The target was an archaeal four-helix bundle protein, or possibly one domain of it, and the binder was a helical minibinder of 80 residues.

Target sequence: MQDFKSLLIWKKSFELNKKIYKITKHFPEEEIYGLTSQIRRSSISISSNIAEGCGRKTNKDFSNFLHNSFGSLKELECQILISESLNYISKEELEKIQTEISELTAMIIGLIKKITRTSNS

Starting binder sequence: EDDDDHDADAYDEEEADDELEALEEMLEDVREMQKEAAKRIKEGGLGPRERREFDDAAEEFADMSLELYRLIAFIRRARD

In silico complex, binder last:
């Protein structure tokens, strides 16, 4: 059975997805096939990798999916910085999202370290 | 084993419904964008650069749809 911490990481990632979806609804229409779709894909990939990892039998497989989620988080962080630089989001909105990304990143890294320690040979 | 987890499952049911509703809305939006991209490609009149941009977007929407389907399935199984 996967740890309760895995479910907490899932819930935080899902709340981030909802915020990203709401904020990108106000992006210009010309971004529908560009930055808007890229940001939404990065956000969804965070959650989907956590969920896929929770269904895996081994800690090694789980860790691999968590690393993929971490990569998607870094991609999302870059994309929201670009979004603020283009004035699609306010600096206040950027700072709130950056805080949520930082919290989720720390949780994912901590979980990777825990499960990697138990499988260290 | 089973009896101890029963209250936890019932307690999470409302959250699972909210999550499913949001994911299904996202999936519907992605499917609509897929249809619009396909329609624009079929209508023609796109230059090579525009055609490539729509082709790339269609691939992204297909990947997003698959990931959203997997998330929905994950939540539905967790309810059970």
């Amino acid at each position: 059975m996967q740890d309760f911490k895995s479910l907490l990481i899932w819930k935080k990632s899902f709340e981030l997805n909802k915020k990203i979806y709401k904020i990108t609804k106000h992006f210009p229409e010309e971004e529908i096939y560009g930055l808007t779709s890229q940001i939404r894909r990065s956000s969804i990939s965070i959650s989907s990798n956590i969920a896929e990892g929770c269904g895996r039998k081994t800690n090694k497989d789980f860790s691999n999916f968590l690393h993929n989620s971490f990569g998607s988080l870094k991609e999302l962080e870059c994309q929201i910085l670009i979004s603020e630089s283009l004035n699609y989001i306010s600096k206040e909105e950027l700072e709130k999202i950056q805080t949520e990304i930082s919290e989720l990143t720390a949780m994912i890294i901590g979980l990777i370290k825990k499960i990697t320690r138990t499988s260290n040979s | 084993e089973d009896d101890d987890d029963h209250d936890a499952d019932a307690y999470d049911e409302e959250e699972a419904d909210d999550e499913l509703e949001a994911l299904e809305e996202m999936l519907e939006d992605v499917r609509e964008m897929q249809k619009e991209a396909a329609k624009r490609i079929k209508e023609g009149g796109l230059g090579p650069r525009e055609r490539r941009e729509f082709d790339d977007a269609a691939e992204e929407f297909a990947d997003m749809s698959l990931e959203l389907y997997r998330l929905i399935a994950f939540i539905r199984r967790a309810r059970d």

The site spanned a largely helical face of the target. Trp10, Phe14, Tyr21 and Ile44 offered nonpolar surface among basic residues such as Lys11, Arg40 and Arg41 and several serines, while a loop presented Ile32 and Tyr33. The binder laid two helices across this face. All structures were computed, and every effect on binding was estimated from their interfaces rather than measured. Each variant was compared with the parent sequence, meaning the best design up to that point, and all mutations were in the binder.

The first variant, E67N, gave a predicted gain. Glu67, on the second helix, had rested against the target's Ile44, Ser45 and Ser48 and hydrogen-bonded to Ser45. Asn67 engaged only Ser48, to which it made a hydrogen bond. A shorter, neutral side chain may have suited this uncharged patch because a carboxylate is costly to withdraw from water. This variant became the parent sequence.

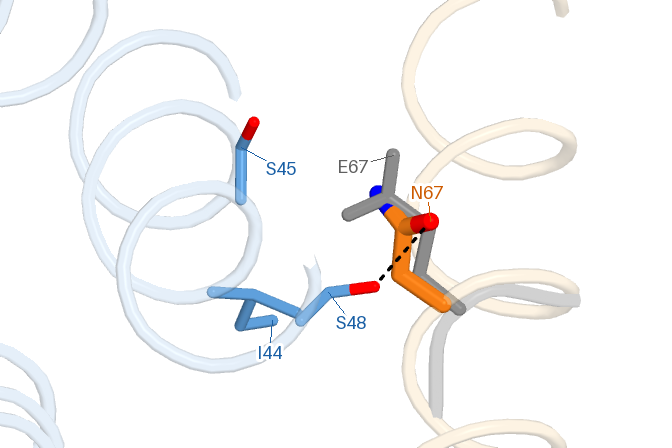
E67N beside target Ile44, Ser45 and Ser48, with the old side chain in gray, the new one in orange and target residues in blue. Each close-up shows one of several predicted models, with close polar atoms joined by dashes; only those that persist from model to model count as bonds in the text.

L71I left the predicted binding essentially unchanged and was not kept. Like leucine, isoleucine lay against the target's Trp10, Ser47 and Ser48, suggesting that the branching of the side chain mattered little at equal size and hydrophobicity.

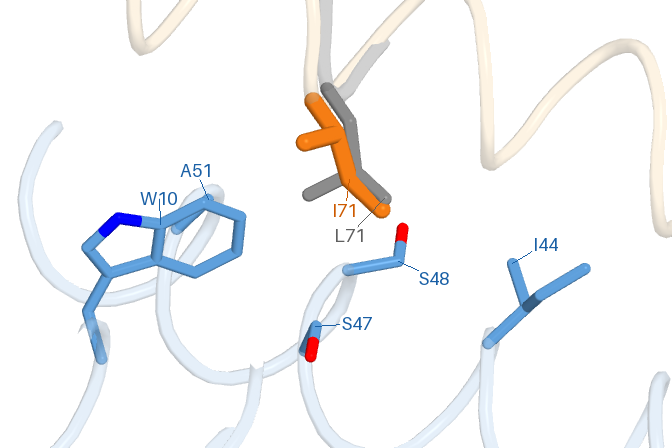
L71I with target Trp10, Ile44, Ser47, Ser48 and Ala51.

With E36S, the binder was about as likely to bind as before, by the model. Glu36, on the first helix, had only grazed the target's Tyr33, whereas serine hydrogen-bonded to it. The new bond may have done no more than replace one to water, and Glu36 stayed.

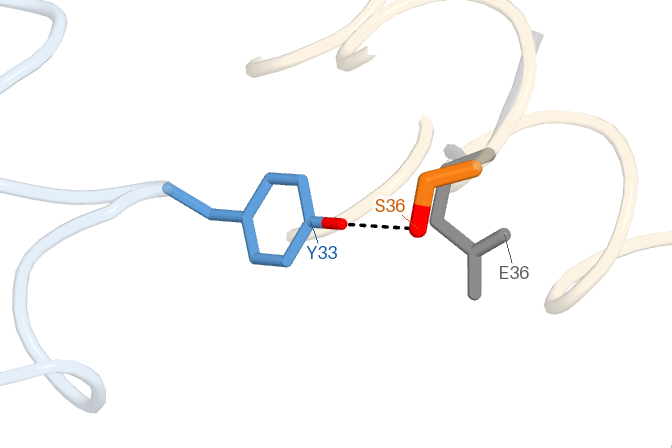
E36S next to target Tyr33.

M33K made the binder more likely to bind, by the model. In the parent sequence, Met33 had made only slight contact with the target's Tyr33 and Arg40. Lys33 settled against Ile32, presumably through the hydrocarbon part of its side chain. Nearby, the binder's Asp29 gained a salt bridge to the target's Arg40, and Glu36 a hydrogen bond to Tyr33, so the benefit may have been partly indirect. The mutation was carried forward.

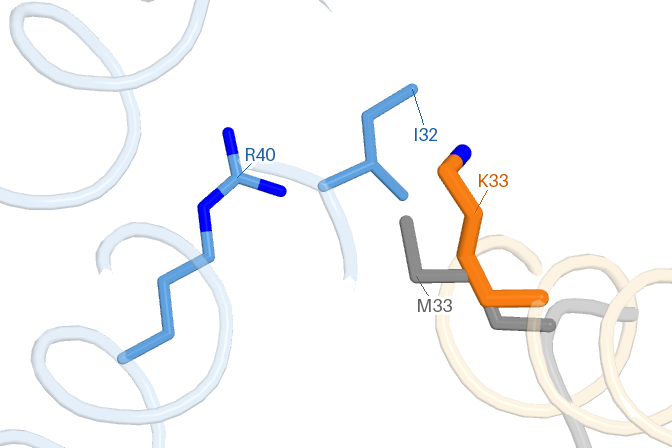
M33K with target Ile32 and Arg40.

Combining R40K, D63L and L71A produced a large predicted loss. The binder's Lys40 met the target's Tyr33 more closely than arginine had, but Leu63 gave up the salt bridge from Asp63 to the target's Arg41. Ala71 barely reached Trp10 and no longer covered Ser47 or Ser48. The binder's Glu60 traded its hydrogen bond to Ser37 for a salt bridge to Arg41, and Asn67 gained contacts with Ile44 and Ser45. Lost packing at position 71 and lost charge at 63 were both plausible causes, though neither was isolated. The set was discarded.

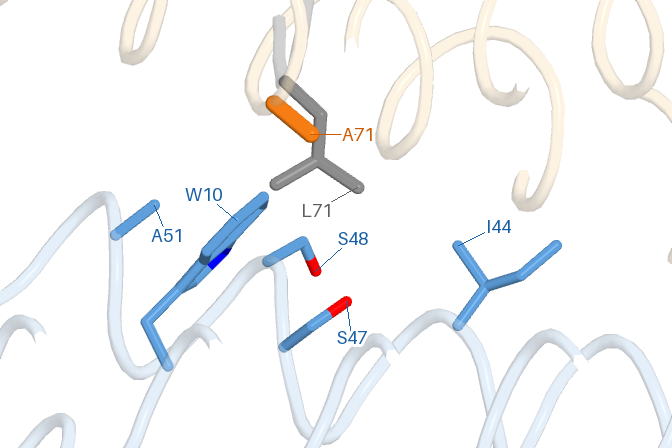
L71A with target Trp10, Ile44, Ser47, Ser48 and Ala51.

A predicted gain followed from E53L, E60D and I75V together. Leu53 kept the contact with the target's Tyr33, now with a fully nonpolar side chain. Glu60 had hydrogen-bonded to Ser37 and lain against Gln38 and Arg41, whereas the shorter Asp60 formed a salt bridge with Arg41. Val75, like isoleucine, touched Trp10. Better charge pairing or a more hydrophobic partner for Tyr33 could have contributed, but the effects could not be separated. All three entered the parent sequence.

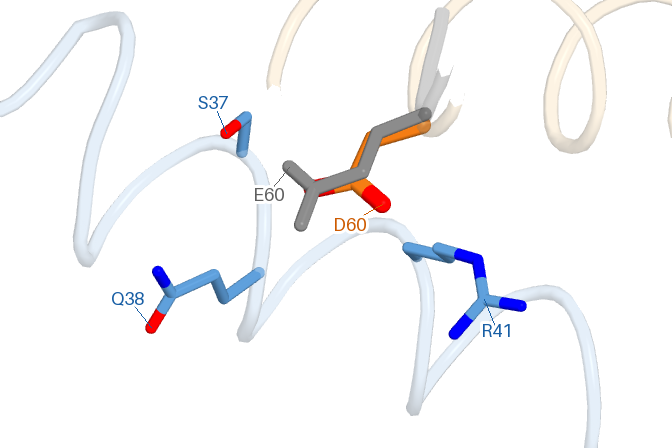
E60D with target Ser37, Gln38 and Arg41.

The M26N variant was less likely to bind, by the model, and was set aside. Met26 had stretched from the first helix across the target's Asn17, Lys18 and Tyr21. Asparagine retained only Tyr21, and its hydrogen bond there apparently did not make up for the reduced nonpolar coverage. A salt bridge between the binder's Glu19 and the target's Lys11 also disappeared.

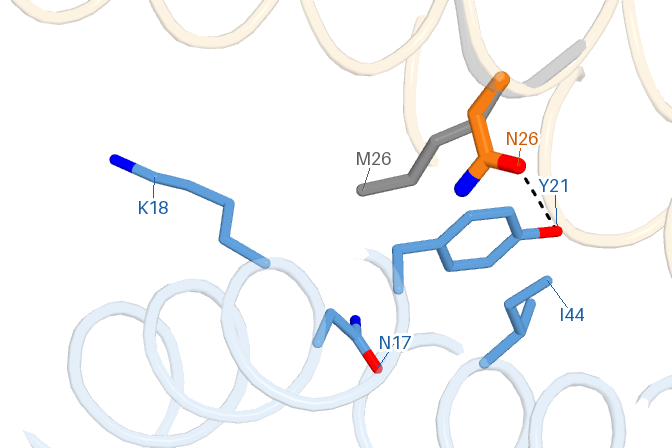
M26N with target Asn17, Lys18, Tyr21 and Ile44.

At the same position, M26W brought no clear predicted change, and methionine was retained. Tryptophan preserved the contacts with the target's Asn17, Lys18 and Tyr21 and added Phe14. The Glu19 salt bridge was again lost, making it an unlikely explanation for the asparagine result. Position 26 appeared to need a sizeable hydrophobic side chain, with no reward for further bulk.

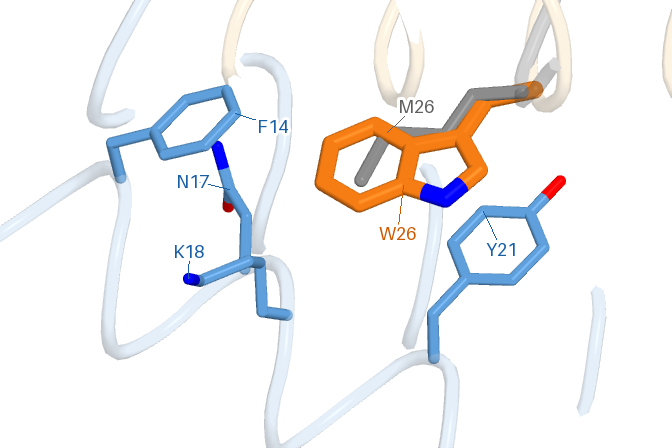
M26W with target Phe14, Asn17, Lys18 and Tyr21.

A57W left the binder far less likely to bind, by the model. Ala57 had sat against the target's Tyr33. Tryptophan also touched this residue and hydrogen-bonded to its backbone, but the binder's Leu53 and Phe54 both lost their contacts with it. The small alanine probably left room for the tyrosine to nestle among its neighbors, room that the indole ring took up. Ala57 was kept.

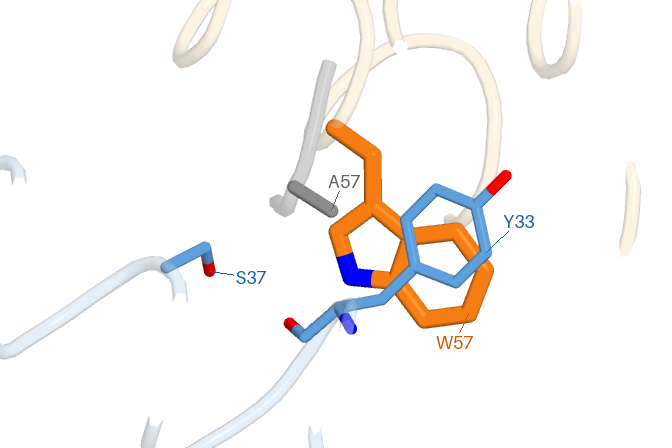
A57W with target Tyr33 and Ser37.

V75F resulted in a predicted loss and was dropped. Phenylalanine contacted the target's Trp10 as valine had, but the adjacent binder residue Phe74 lost its own contact with that ring, which suggested crowding. The Glu19 salt bridge to Lys11 was also absent. A new hydrogen bond from the binder's Asp60 to Ser37, and closer contact between Asp63 and Arg41, evidently did not compensate.

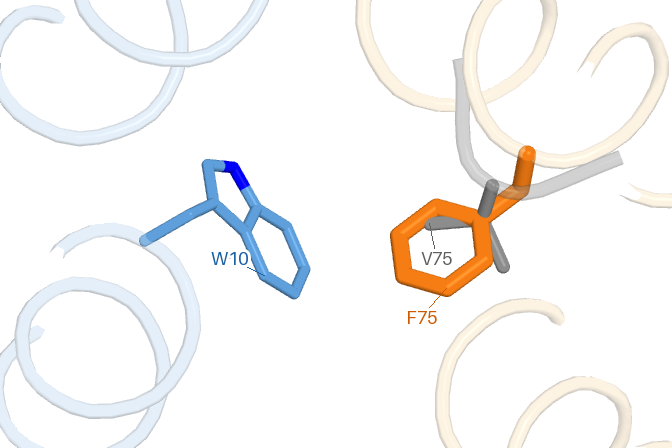
V75F next to target Trp10.

The double variant N67G and L71M was more likely to bind, by the model. Glycine gave up the hydrogen bond to the target's Ser48 and only brushed Ile44 and Ser48, while Met71 maintained the contacts with Trp10, Ser47 and Ser48. Elsewhere, the binder's Arg70 gained a salt bridge to Glu52 and Met26 reached Phe14, although Glu19 lost its bridge to Lys11. Removing a side chain and adding a flexible one a turn away may have let the helix seat better, but neither mutation was tested alone. This variant became the parent sequence.

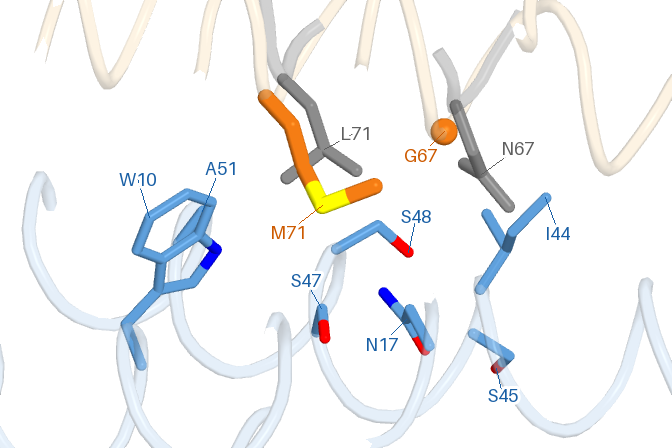
N67G and L71M with target Trp10, Asn17, Ile44, Ser45, Ser47, Ser48 and Ala51.

E19A was neutral in the prediction and was not adopted. Glu19 had leaned on the target's Trp10 and Phe14, whereas alanine made only marginal contact with Phe14. The glutamate's contacts with these rings thus appeared dispensable.

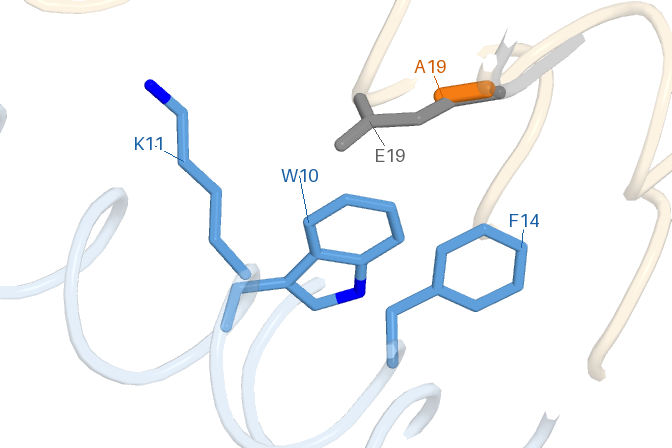
E19A with target Trp10, Lys11 and Phe14.

Pairing E19A with F61L likewise gave neither a predicted gain nor a loss. Ala19 again scarcely reached the target's Phe14. Leu61 kept the contact that phenylalanine had made with Tyr33 but not that with Ser37, and the binder's Lys33 came close to the like-charged target Arg40. An aromatic ring therefore seemed unnecessary at position 61. The parent sequence was unchanged.

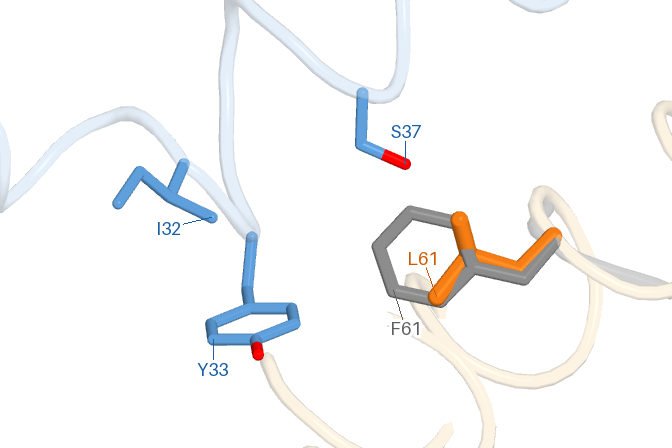
F61L with target Ile32, Tyr33 and Ser37.

For D63E, the modelled likelihood of binding held steady. Both acids rested against the target's Arg41, so the extra methylene preserved the charge without finding a new partner. Aspartate remained in place.

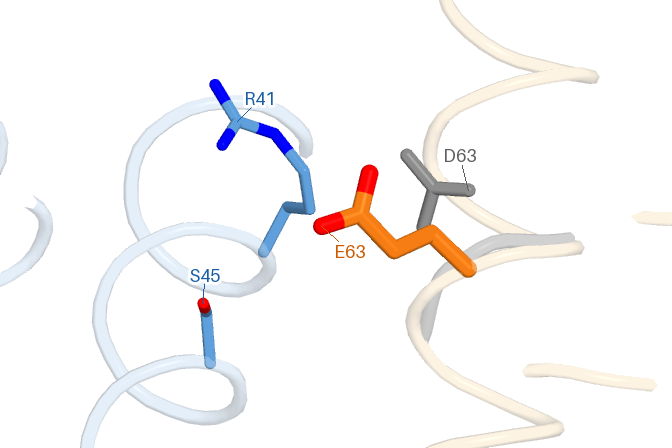
D63E with target Arg41 and Ser45.

A variant carrying A10V, D63E and M64S was about as likely to bind as the parent sequence, by the model, and did not replace it. In a binder loop, Val10 lost the faint contact that alanine had made with the target's Lys11. Glu63 stayed against Arg41. Ser64 only skimmed Arg40, Arg41 and Ile44, all of which methionine had covered, while the binder's Asp60 gained contact with Ser37.

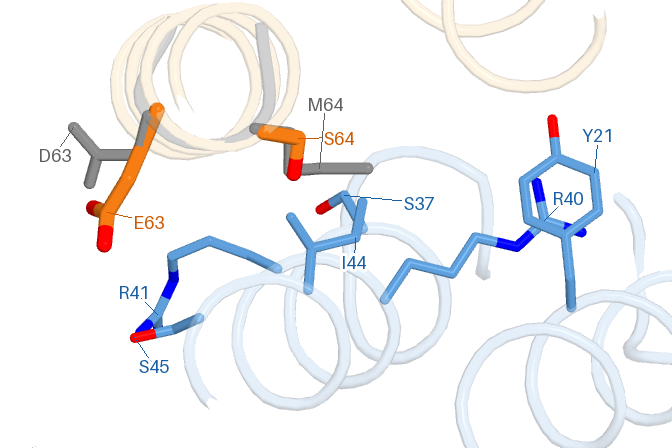
M64S and D63E with target Tyr21, Ser37, Arg40, Arg41, Ile44 and Ser45.

On its own, M64S also had no appreciable predicted effect and was not kept. The same contacts faded, and Asp60 again met the target's Ser37, so the other two mutations had probably not been masking a loss. The contacts did not explain why so central a methionine could be spared.

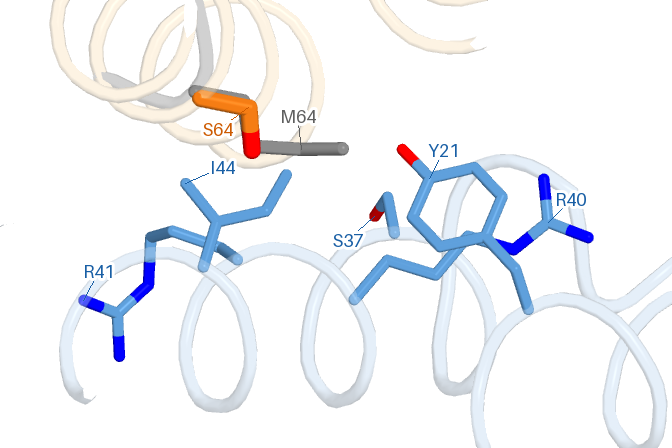
M64S with target Tyr21, Ser37, Arg40, Arg41 and Ile44.

Predicted binding was much the same after F54Y. Either ring lay against the target's Tyr33, and the added hydroxyl made no hydrogen bond to the target. Phe54 was retained.

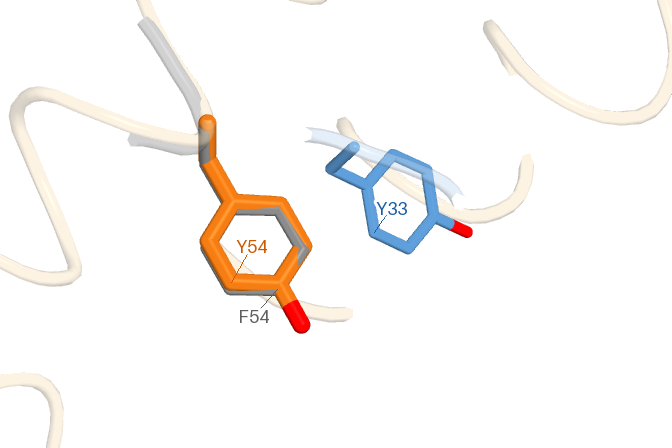
F54Y next to target Tyr33.

E36Y, A37Y and G67Q together caused a large predicted loss and were rejected. The binder's Tyr36 made no stable contact with the target, while Tyr37 took the place of alanine against Tyr33, and Phe61 lost its contact there. Gln67 pressed against Ile44 and Ser48 and hydrogen-bonded to Ser45, much like the original glutamate. The salt bridge from the binder's Arg70 to Glu52 disappeared, and Lys33 approached the target's Arg40. Added bulk near Tyr33, at position 67 or at both may have disturbed the fit, but no single mutation could be blamed.

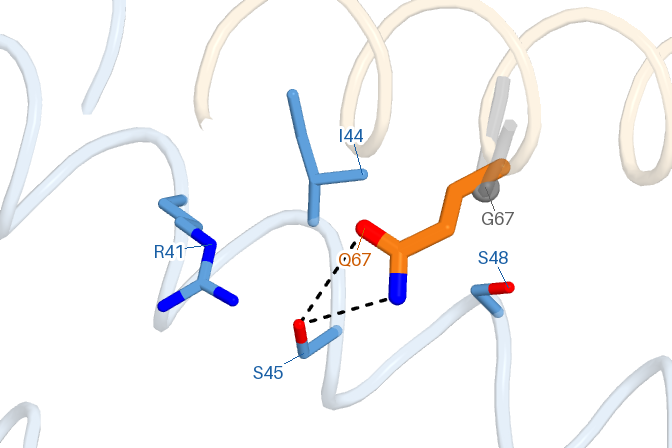
G67Q with target Arg41, Ile44, Ser45 and Ser48.

The best design was therefore the variant that introduced N67G and L71M. Relative to the start it carried M33K, E53L, E60D, E67G, L71M and I75V. It was far more likely to bind, by the model, and its interface was predicted with confidence.

Final binder sequence: EDDDDHDADAYDEEEADDELEALEEMLEDVREKQKEAAKRIKEGGLGPRERRLFDDAAEDFADMSLGLYRMIAFVRRARD

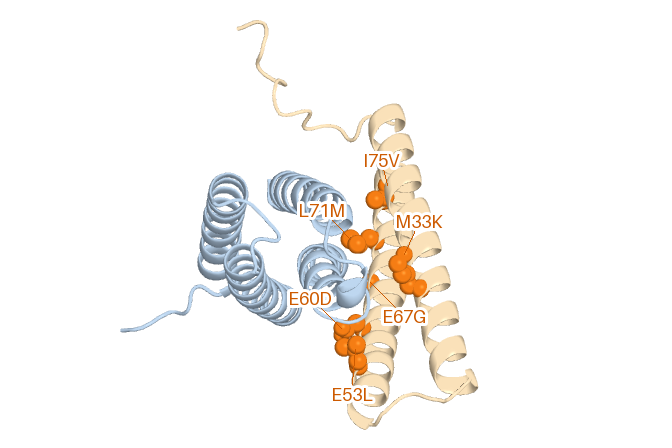
The final complex, with the target in pale blue, the binder in pale orange and side chains that differ from the start as orange spheres.

Overall, the predictions favored close nonpolar packing around the target's aromatic residues. Tyr33 was best served by a small residue at binder position 57, surrounded by hydrophobic side chains at 53, 54 and 61. Trp10 was suited by methionine, leucine or isoleucine at 71 and a compact aliphatic residue at 75, leaving space for Phe74. The surface from Phe14 to Tyr21 called for a large hydrophobic residue at 26. Lysine was preferred to methionine at 33, and short, uncharged residues were favored at 67, opposite Ile44 and Ser48. The best design also placed Asp29 at the target's Arg40, Asp60 and Asp63 at Arg41, and Arg70 at Glu52, although the worth of each pairing was not isolated. Positions 19 and 64 tolerated smaller side chains. The predictions disfavored bulky rings at 57 and 75, a short polar residue at 26 and, less certainly, alanine at 71 or added bulk at 37 and 67. New hydrogen bonds were not predicted to help when they came at the expense of surrounding packing.